Biochemist: Which surface of the target does this nanobody cover?

Structural biologist: It lies across the beta strands of small ribosomal subunit protein eS24 from Nanoarchaeota, where hydrophobic side chains sit among charged ones. The structures and binding effects we discuss are all computed, and none is measured.

Biochemist: The target sequence is: MDIKILERRENKLLNREEVYAIADHRGEPTPKREDIKKKVAAMIGKSEDLIVVLKIISSYGLQRSKVILHVYNSKEDMMKVEPKYILKRNKIIQ

The starting nanobody is: DVQLQESGGGLVQAGGSLRLSCAASGSFSDFVIVGWWRQAPGKEREFVARIIVVDPPDLADSVKGRFTISIDSAENTLALQMNRLKPEDTAVYYCFARDLGEYWGQGTQVTVSS

Numbering runs sequentially along each chain, without an antibody scheme. Each mutant is compared with the baseline, the best design so far. What happens with F31L and D99E?

Structural biologist: The binder's Phe31, in CDR1, grazes target Lys66, and Asp99, in CDR3, forms a salt bridge with target Arg64. The mutant is predicted to weaken binding greatly, and has no reliable pose. Glutamate keeps the charge, so its extra length or the loss of the Phe31 ring may matter.

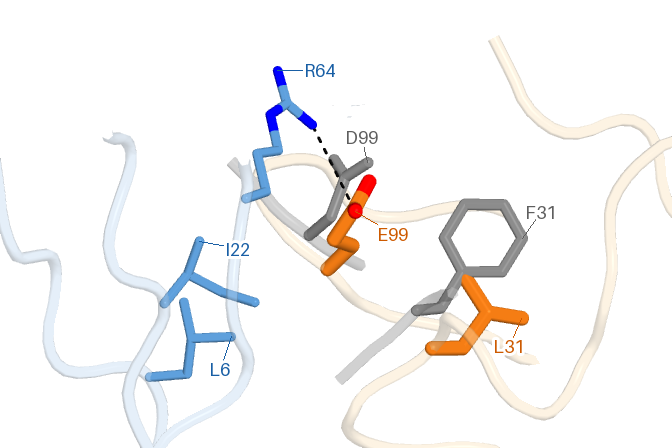
D99E and F31L near target Leu6, Ile22 and Arg64, with old side chains gray, new ones orange and target residues blue. Here and below, any dashes link polar atoms that lie close in one sampled model; the discussion ignores those that don't recur across predictions.

Biochemist: What about I33S with I52F?

Structural biologist: Ile33 in CDR1 brushes target Leu6 and Glu7, while Ile52 in CDR2 rests against target Arg9 and Tyr20. The modelled interface deteriorates sharply, leaving the pose uncertain. Serine removes hydrophobic bulk and phenylalanine adds a rigid ring, and either could disturb the fit.

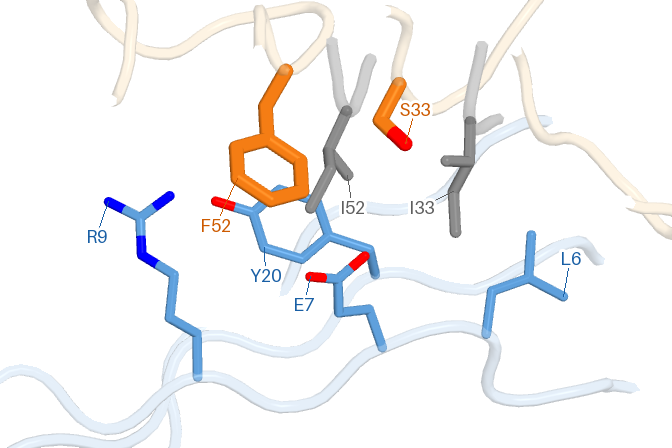
I52F and I33S with target Leu6, Glu7, Arg9 and Tyr20.

Biochemist: And D55E with D99E?

Structural biologist: Asp55 in CDR2 pairs with target Arg9, lies near the like-charged Glu18, and both packs against and hydrogen-bonds to Tyr20. Asp99 pairs with target Arg64. This mutant underperforms in silico and cannot be placed confidently. Both charges survive, which suggests that reach matters at one or both positions.

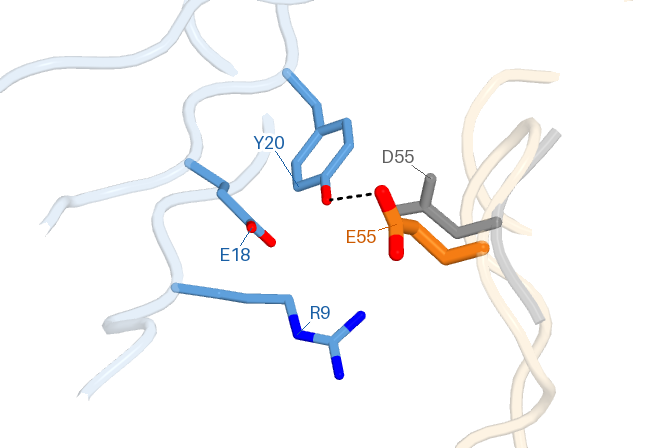
D55E with target Arg9, Glu18 and Tyr20.

Biochemist: How do I52Y and D55F fare?

Structural biologist: Both original residues contact target Arg9 and Tyr20. Predicted binding is much weaker, with no dependable pose. Two rings may crowd this patch, and phenylalanine cannot replace the aspartate's polar bonds.

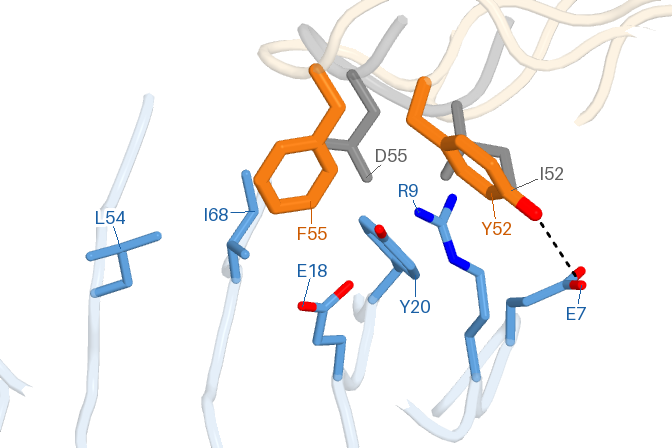
I52Y and D55F with target Arg9, Glu18, Tyr20 and neighbors.

Biochemist: What about I52V with R98L?

Structural biologist: Ile52 lies against target Arg9 and Tyr20. Arg98 in CDR3 leans on target Leu6, near the similarly positive Lys4. The mutant underperforms badly in silico, and its placement is unresolved. Any relief of charge repulsion seems outweighed, perhaps by packing lost with the shorter side chains.

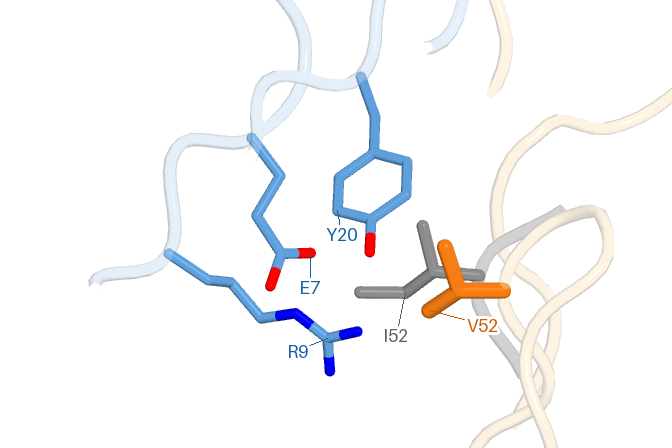
I52V with target Glu7, Arg9 and Tyr20.

Biochemist: And D58W with L100F?

Structural biologist: Asp58 in CDR2 forms a salt bridge with target Arg9. Leu100 in CDR3 touches target Lys4, Ile22, Asp24 and Arg64, with a backbone hydrogen bond to Lys4. The modelled interface deteriorates. Phe100 keeps those contacts and adds target Ala23, but Trp58 only skims Arg9, so the lost salt bridge is the likelier cause.

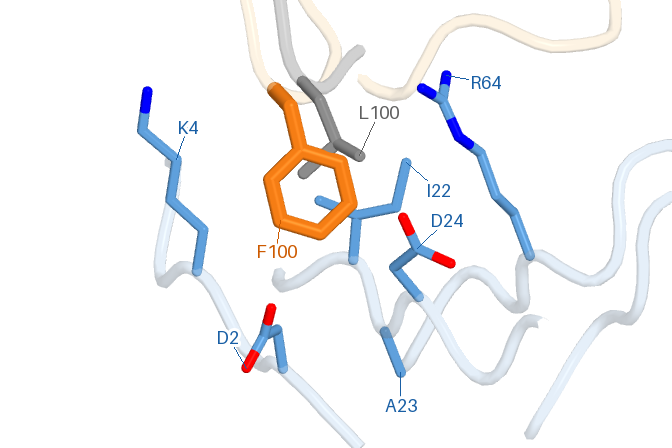
L100F with target Lys4, Ile22, Ala23, Asp24 and Arg64.

Biochemist: What do V32Y and R50N do?

Structural biologist: Val32 in CDR1 nestles among target Leu6, Ile22 and Lys66. Arg50 in CDR2 pairs with target Glu7, though close to the positive Arg9. Together the replacements are predicted to weaken binding severely, and no clear pose emerges. Tyrosine may not fit the valine's space, and asparagine gives up a salt bridge.

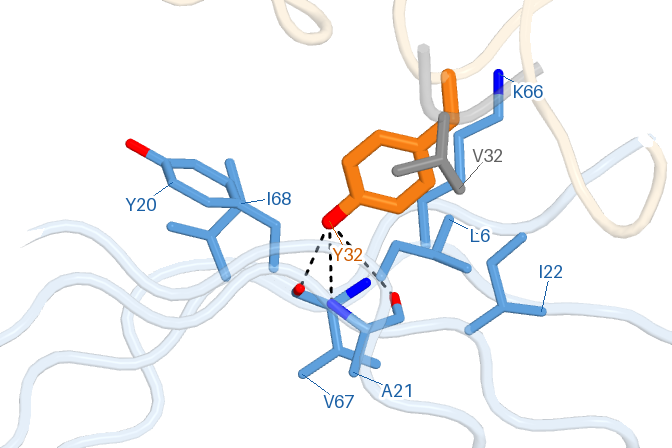
V32Y with target Leu6, Ile22, Lys66 and neighbors.

Biochemist: How about V54W with L100F?

Structural biologist: Val54 in CDR2 makes only glancing contact with target Lys55, Ile57 and Ile68, while Leu100 occupies its site by target Ile22. The mutant performs about level with the baseline in silico. Trp54 packs against all three neighbors, and Phe100 gains target Ala23 but loses Arg64. More contact evidently need not bring a predicted advantage.

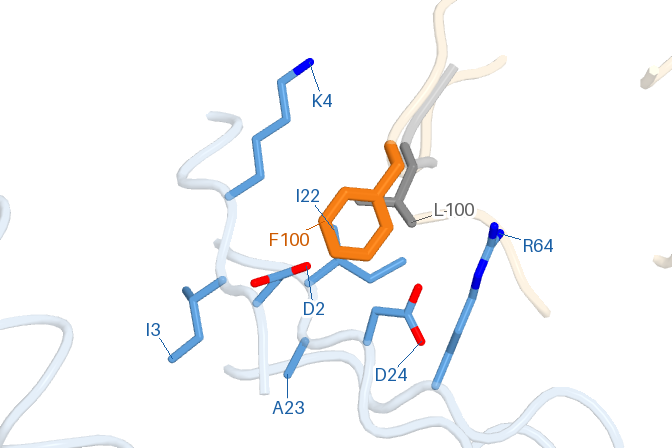
L100F with target Lys4, Ile22, Ala23, Asp24 and Arg64.

Biochemist: And V32E with L100Q?

Structural biologist: Val32 and Leu100 both cover target Ile22, and Val32 also meets Leu6 and Lys66. The modelled interface deteriorates markedly, with no trustworthy pose. Polar groups probably pay too much to shed water against this hydrophobic patch, although the two effects cannot be separated.

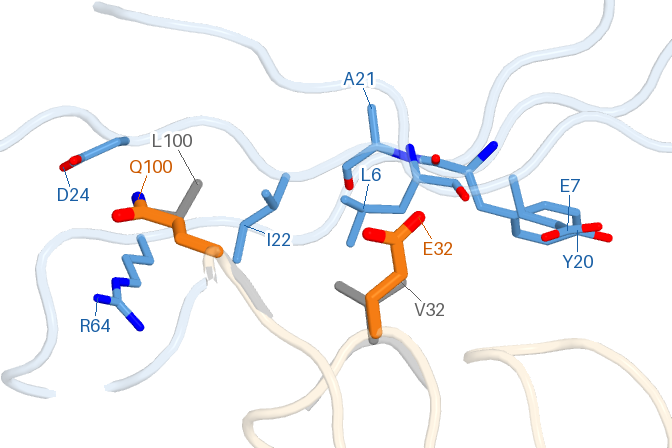
L100Q and V32E laid onto the earlier design's pose, with target Leu6, Ile22, Asp24 and Arg64.

Biochemist: What does L100F do alone?

Structural biologist: It replaces the leucine touching target Lys4, Ile22, Asp24 and Arg64. It is predicted to strengthen binding, and becomes the baseline. Phe100 retains those contacts and the backbone bond to Lys4, and also reaches target Ala23, so the broader ring probably fills the site better. That suggests D58W and V54W each offset its benefit earlier.

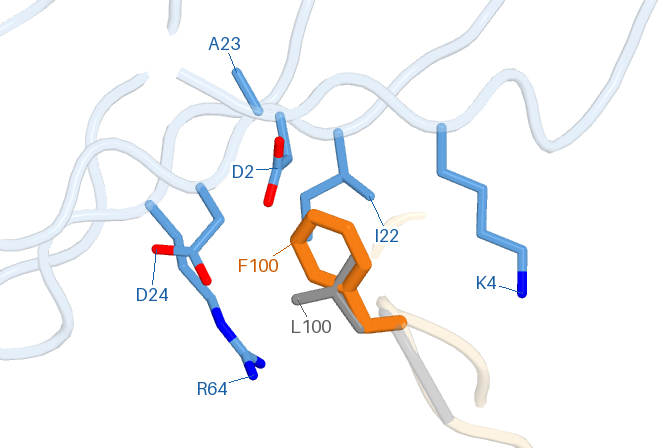
L100F with target Lys4, Ile22, Ala23, Asp24 and Arg64.

Biochemist: With Phe100 in place, what about V53T and V54D?

Structural biologist: In CDR2, Val53 rests on target Ile68, and Val54 lightly touches target Lys55, Ile57 and Ile68. The modelled interface improves, and both replacements carry forward. Thr53 contacts Lys66 as well as Ile68, and Asp54 forms a salt bridge with Lys55. Turning a marginal contact into a charge pair plausibly helps, though threonine may contribute too.

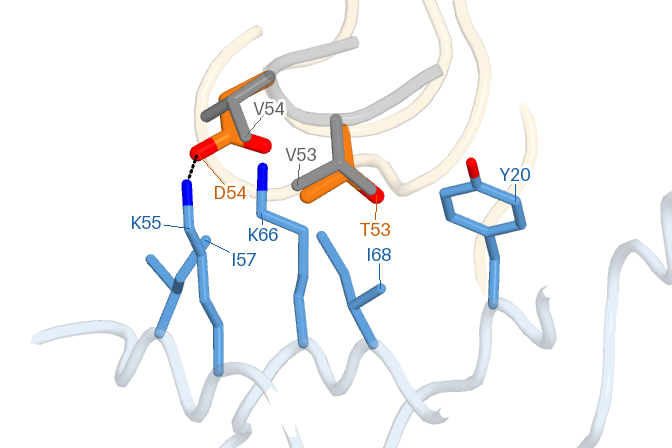
V53T and V54D with target Lys55, Ile57, Lys66 and Ile68.

Biochemist: How do F31L and F100Y compare?

Structural biologist: In this baseline, Phe31 makes a backbone hydrogen bond to target Lys66, and Phe100 spans target Lys4, Ile22, Ala23, Asp24 and Arg64. The mutant underperforms heavily in silico. Leu31 keeps its bond, and Tyr100 adds hydrogen bonds to the backbone of target Asp2 and Asp24. However, Tyr100 loses Ala23, and the binder's Arg98 leaves target Leu6. The hydroxyl may shift CDR3, or Phe31 may support its own loop in ways these contacts miss.

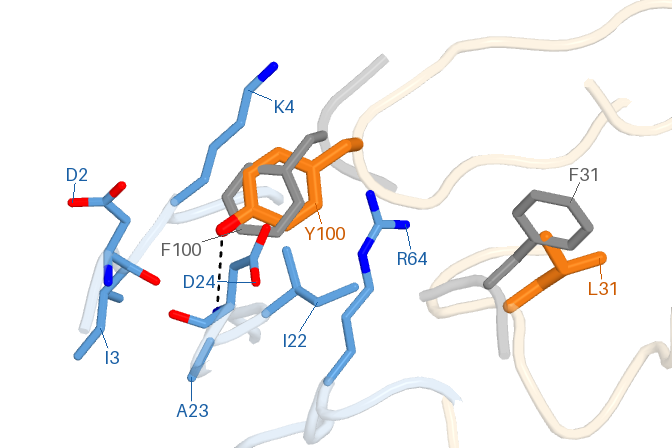
F100Y and F31L with target Asp2, Lys4, Ile22, Ala23, Asp24 and Arg64.

Biochemist: And F31Q with D55W?

Structural biologist: Phe31 bonds to target Lys66 through the backbone, while Asp55 engages target Arg9 and Tyr20. Predicted binding weakens drastically, and the pose is doubtful. Tryptophan cannot form the salt bridge, and glutamine again removes the ring at position 31, so either could be responsible.

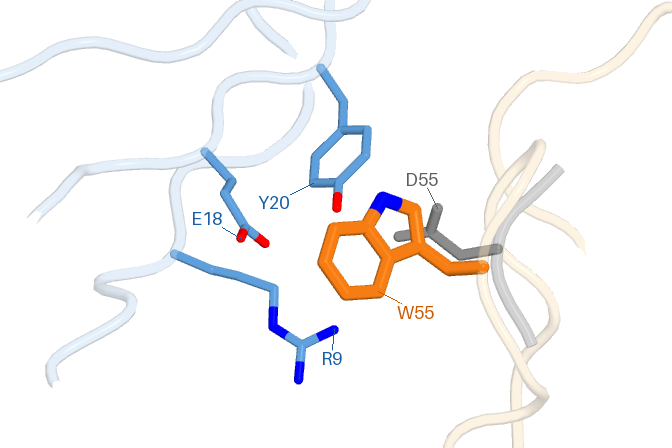
D55W with target Arg9, Glu18 and Tyr20.

Biochemist: What about I33L with D54G?

Structural biologist: Ile33 just reaches target Leu6 and Glu7, and Asp54 pairs with target Lys55. The modelled interface deteriorates greatly, with no settled pose. Glycine removes the charge pair and may loosen CDR2, while leucine's different branching could disturb CDR1.

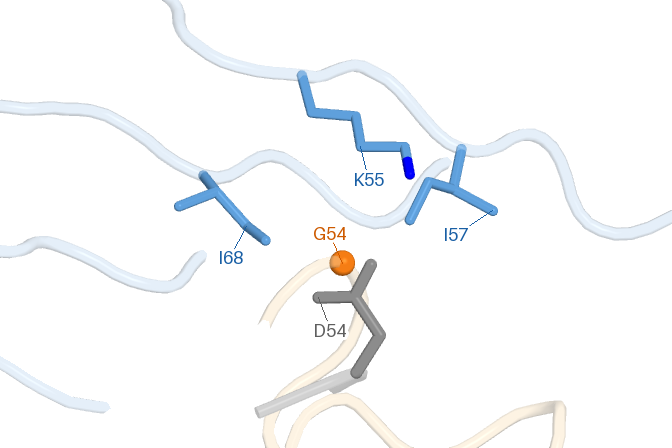
D54G with target Lys55, Ile57 and Ile68.

Biochemist: What does R98E do by itself?

Structural biologist: Arg98 lies against target Leu6, with its positive charge near target Lys4. Reversing that charge is predicted to weaken binding substantially, and no reliable pose remains. Simple electrostatics would suggest a gain, so the arginine's packing or its support of CDR3 probably matters more than the repulsion.

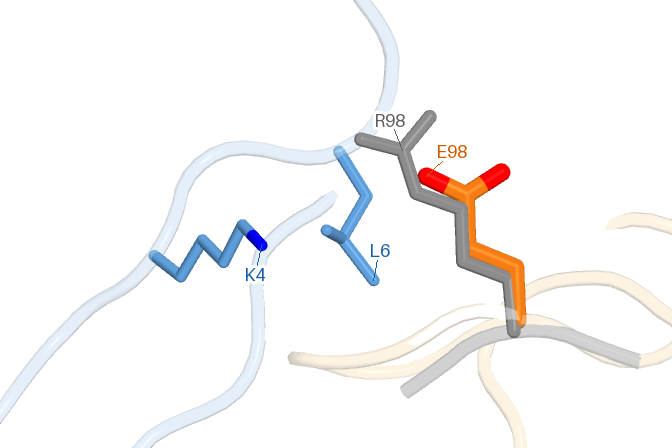
R98E laid onto the earlier design's pose, with target Lys4 and Leu6.

Biochemist: And I52R with D55Y?

Structural biologist: Ile52 packs against target Arg9 and Tyr20, and Asp55 makes polar bonds to both. The mutant falls far below the baseline in silico, without a convincing pose. Adding a positive charge beside Arg9 while removing a negative one is probably unfavorable.

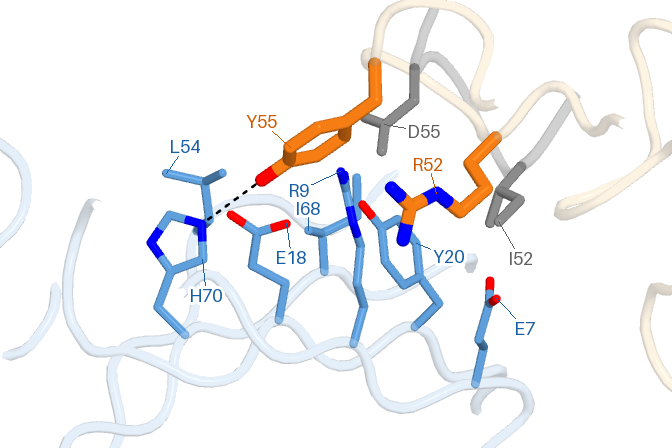
D55Y and I52R with target Glu7, Arg9, Glu18, Tyr20 and neighbors.

Biochemist: What happens with P56V and P57I?

Structural biologist: Neither CDR2 proline has a persistent contact with the target. The mutant outperforms in silico and becomes the baseline. Val56 now packs against target Tyr20, while Ile57 makes no lasting contact. The binder's Asp54 gains target Ile68, and Asp55 loses its hydrogen bond and packing with Tyr20. Removing the prolines may let the loop settle differently, but neither replacement can be credited alone.

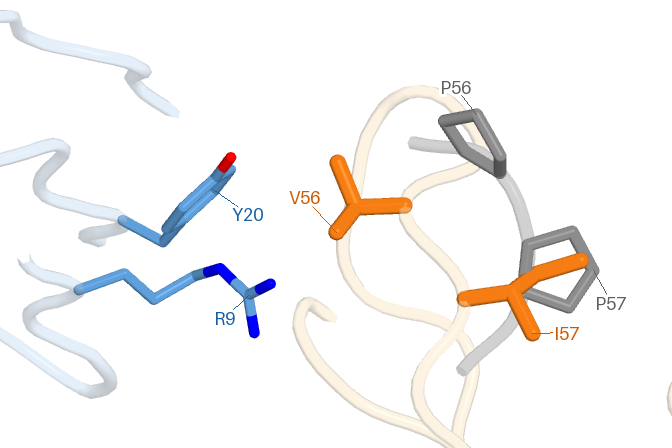
P56V and P57I with target Arg9 and Tyr20.

Biochemist: How about I33H with R98W?

Structural biologist: Ile33 skirts target Leu6 and Glu7, and Arg98 rests on Leu6 near Lys4. Modelled binding is far weaker, and the placement is uncertain. Two rings may be hard to accommodate around Leu6, though the contacts do not establish a cause.

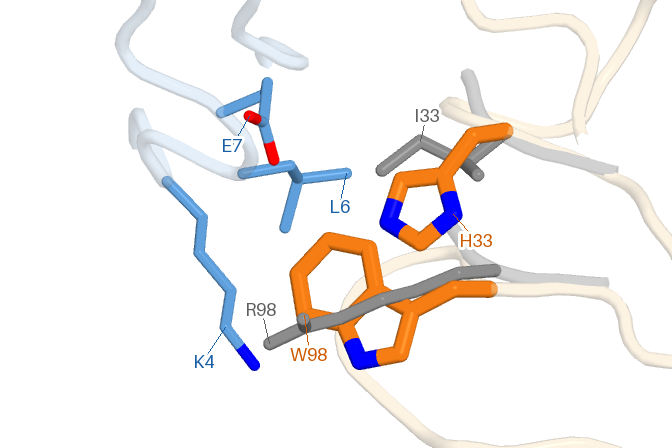
R98W and I33H laid onto the earlier design's pose, with target Lys4, Leu6 and Glu7.

Biochemist: And D54V with F100D?

Structural biologist: Asp54 pairs with target Lys55 and touches Ile68, while Phe100 covers the site around target Ile22. The modelled interface deteriorates sharply. Val54 merely grazes target Ile57. Asp100 keeps the backbone bond to target Lys4 and pairs with Arg64, but loses the ring's packing and sits near the negative Asp24. The binder's Thr53 gains a hydrogen bond to target Lys66, while Val56 leaves Tyr20. The new polar bonds apparently cannot repay the lost packing and Lys55 pairing.

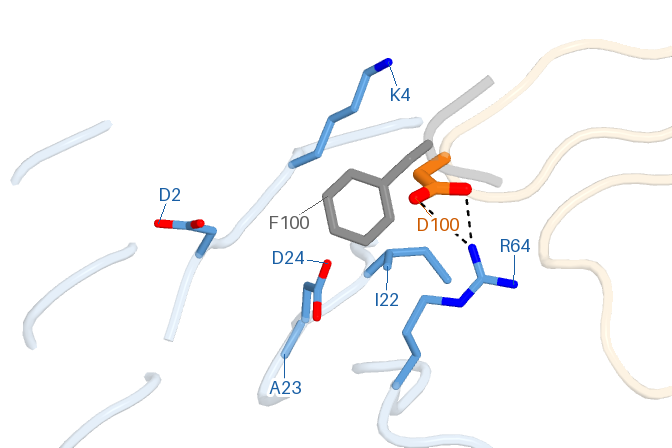
F100D with target Lys4, Ile22, Ala23, Asp24 and Arg64.

Biochemist: Which design comes out best overall?

Structural biologist: The one carrying V53T, V54D, P56V, P57I and L100F. It far outperforms the starting nanobody in silico, and its interface is predicted with confidence.

Its sequence is: DVQLQESGGGLVQAGGSLRLSCAASGSFSDFVIVGWWRQAPGKEREFVARIITDDVIDLADSVKGRFTISIDSAENTLALQMNRLKPEDTAVYYCFARDFGEYWGQGTQVTVSS

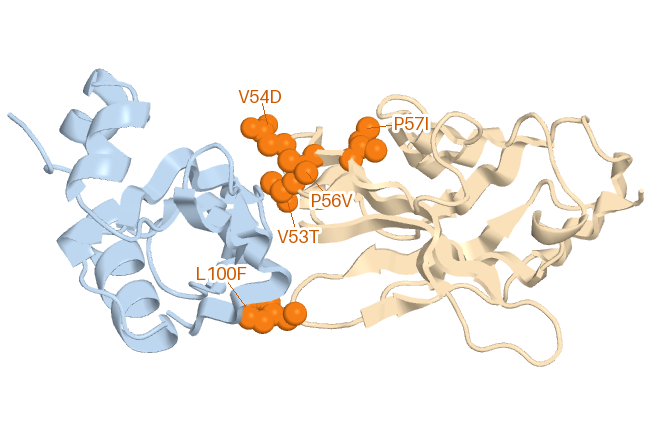
The final complex, with the target pale blue, the binder pale orange and side chains that differ from the start as orange spheres.

Biochemist: So what does this target want from a binder?

Structural biologist: The predictions favor hydrophobic cover over target Leu6 and Ile22, from a compact Val32 and an aromatic Phe100, with backbone hydrogen bonds to target Lys4 and Lys66. In CDR2, they favor aliphatic Ile52 and Val56 against target Tyr20, a small Thr53 against Ile68, and the version without prolines at 56 and 57. Around that packing, the binder's Arg50, Asp54, Asp58 and Asp99 pair with target Glu7, Lys55, Arg9 and Arg64, respectively.

They disfavor polar side chains at binder positions 32 and 100, bulky ones at 32, 52 and 55, and giving up those salt bridges. Phe31 and Ile33 also seem worth keeping despite their sparse contacts. Most of these cautions come from paired replacements and remain tentative. The firmest evidence, from single replacements, favors phenylalanine over leucine at 100 and arginine over glutamate at 98, even beside the target's positive Lys4.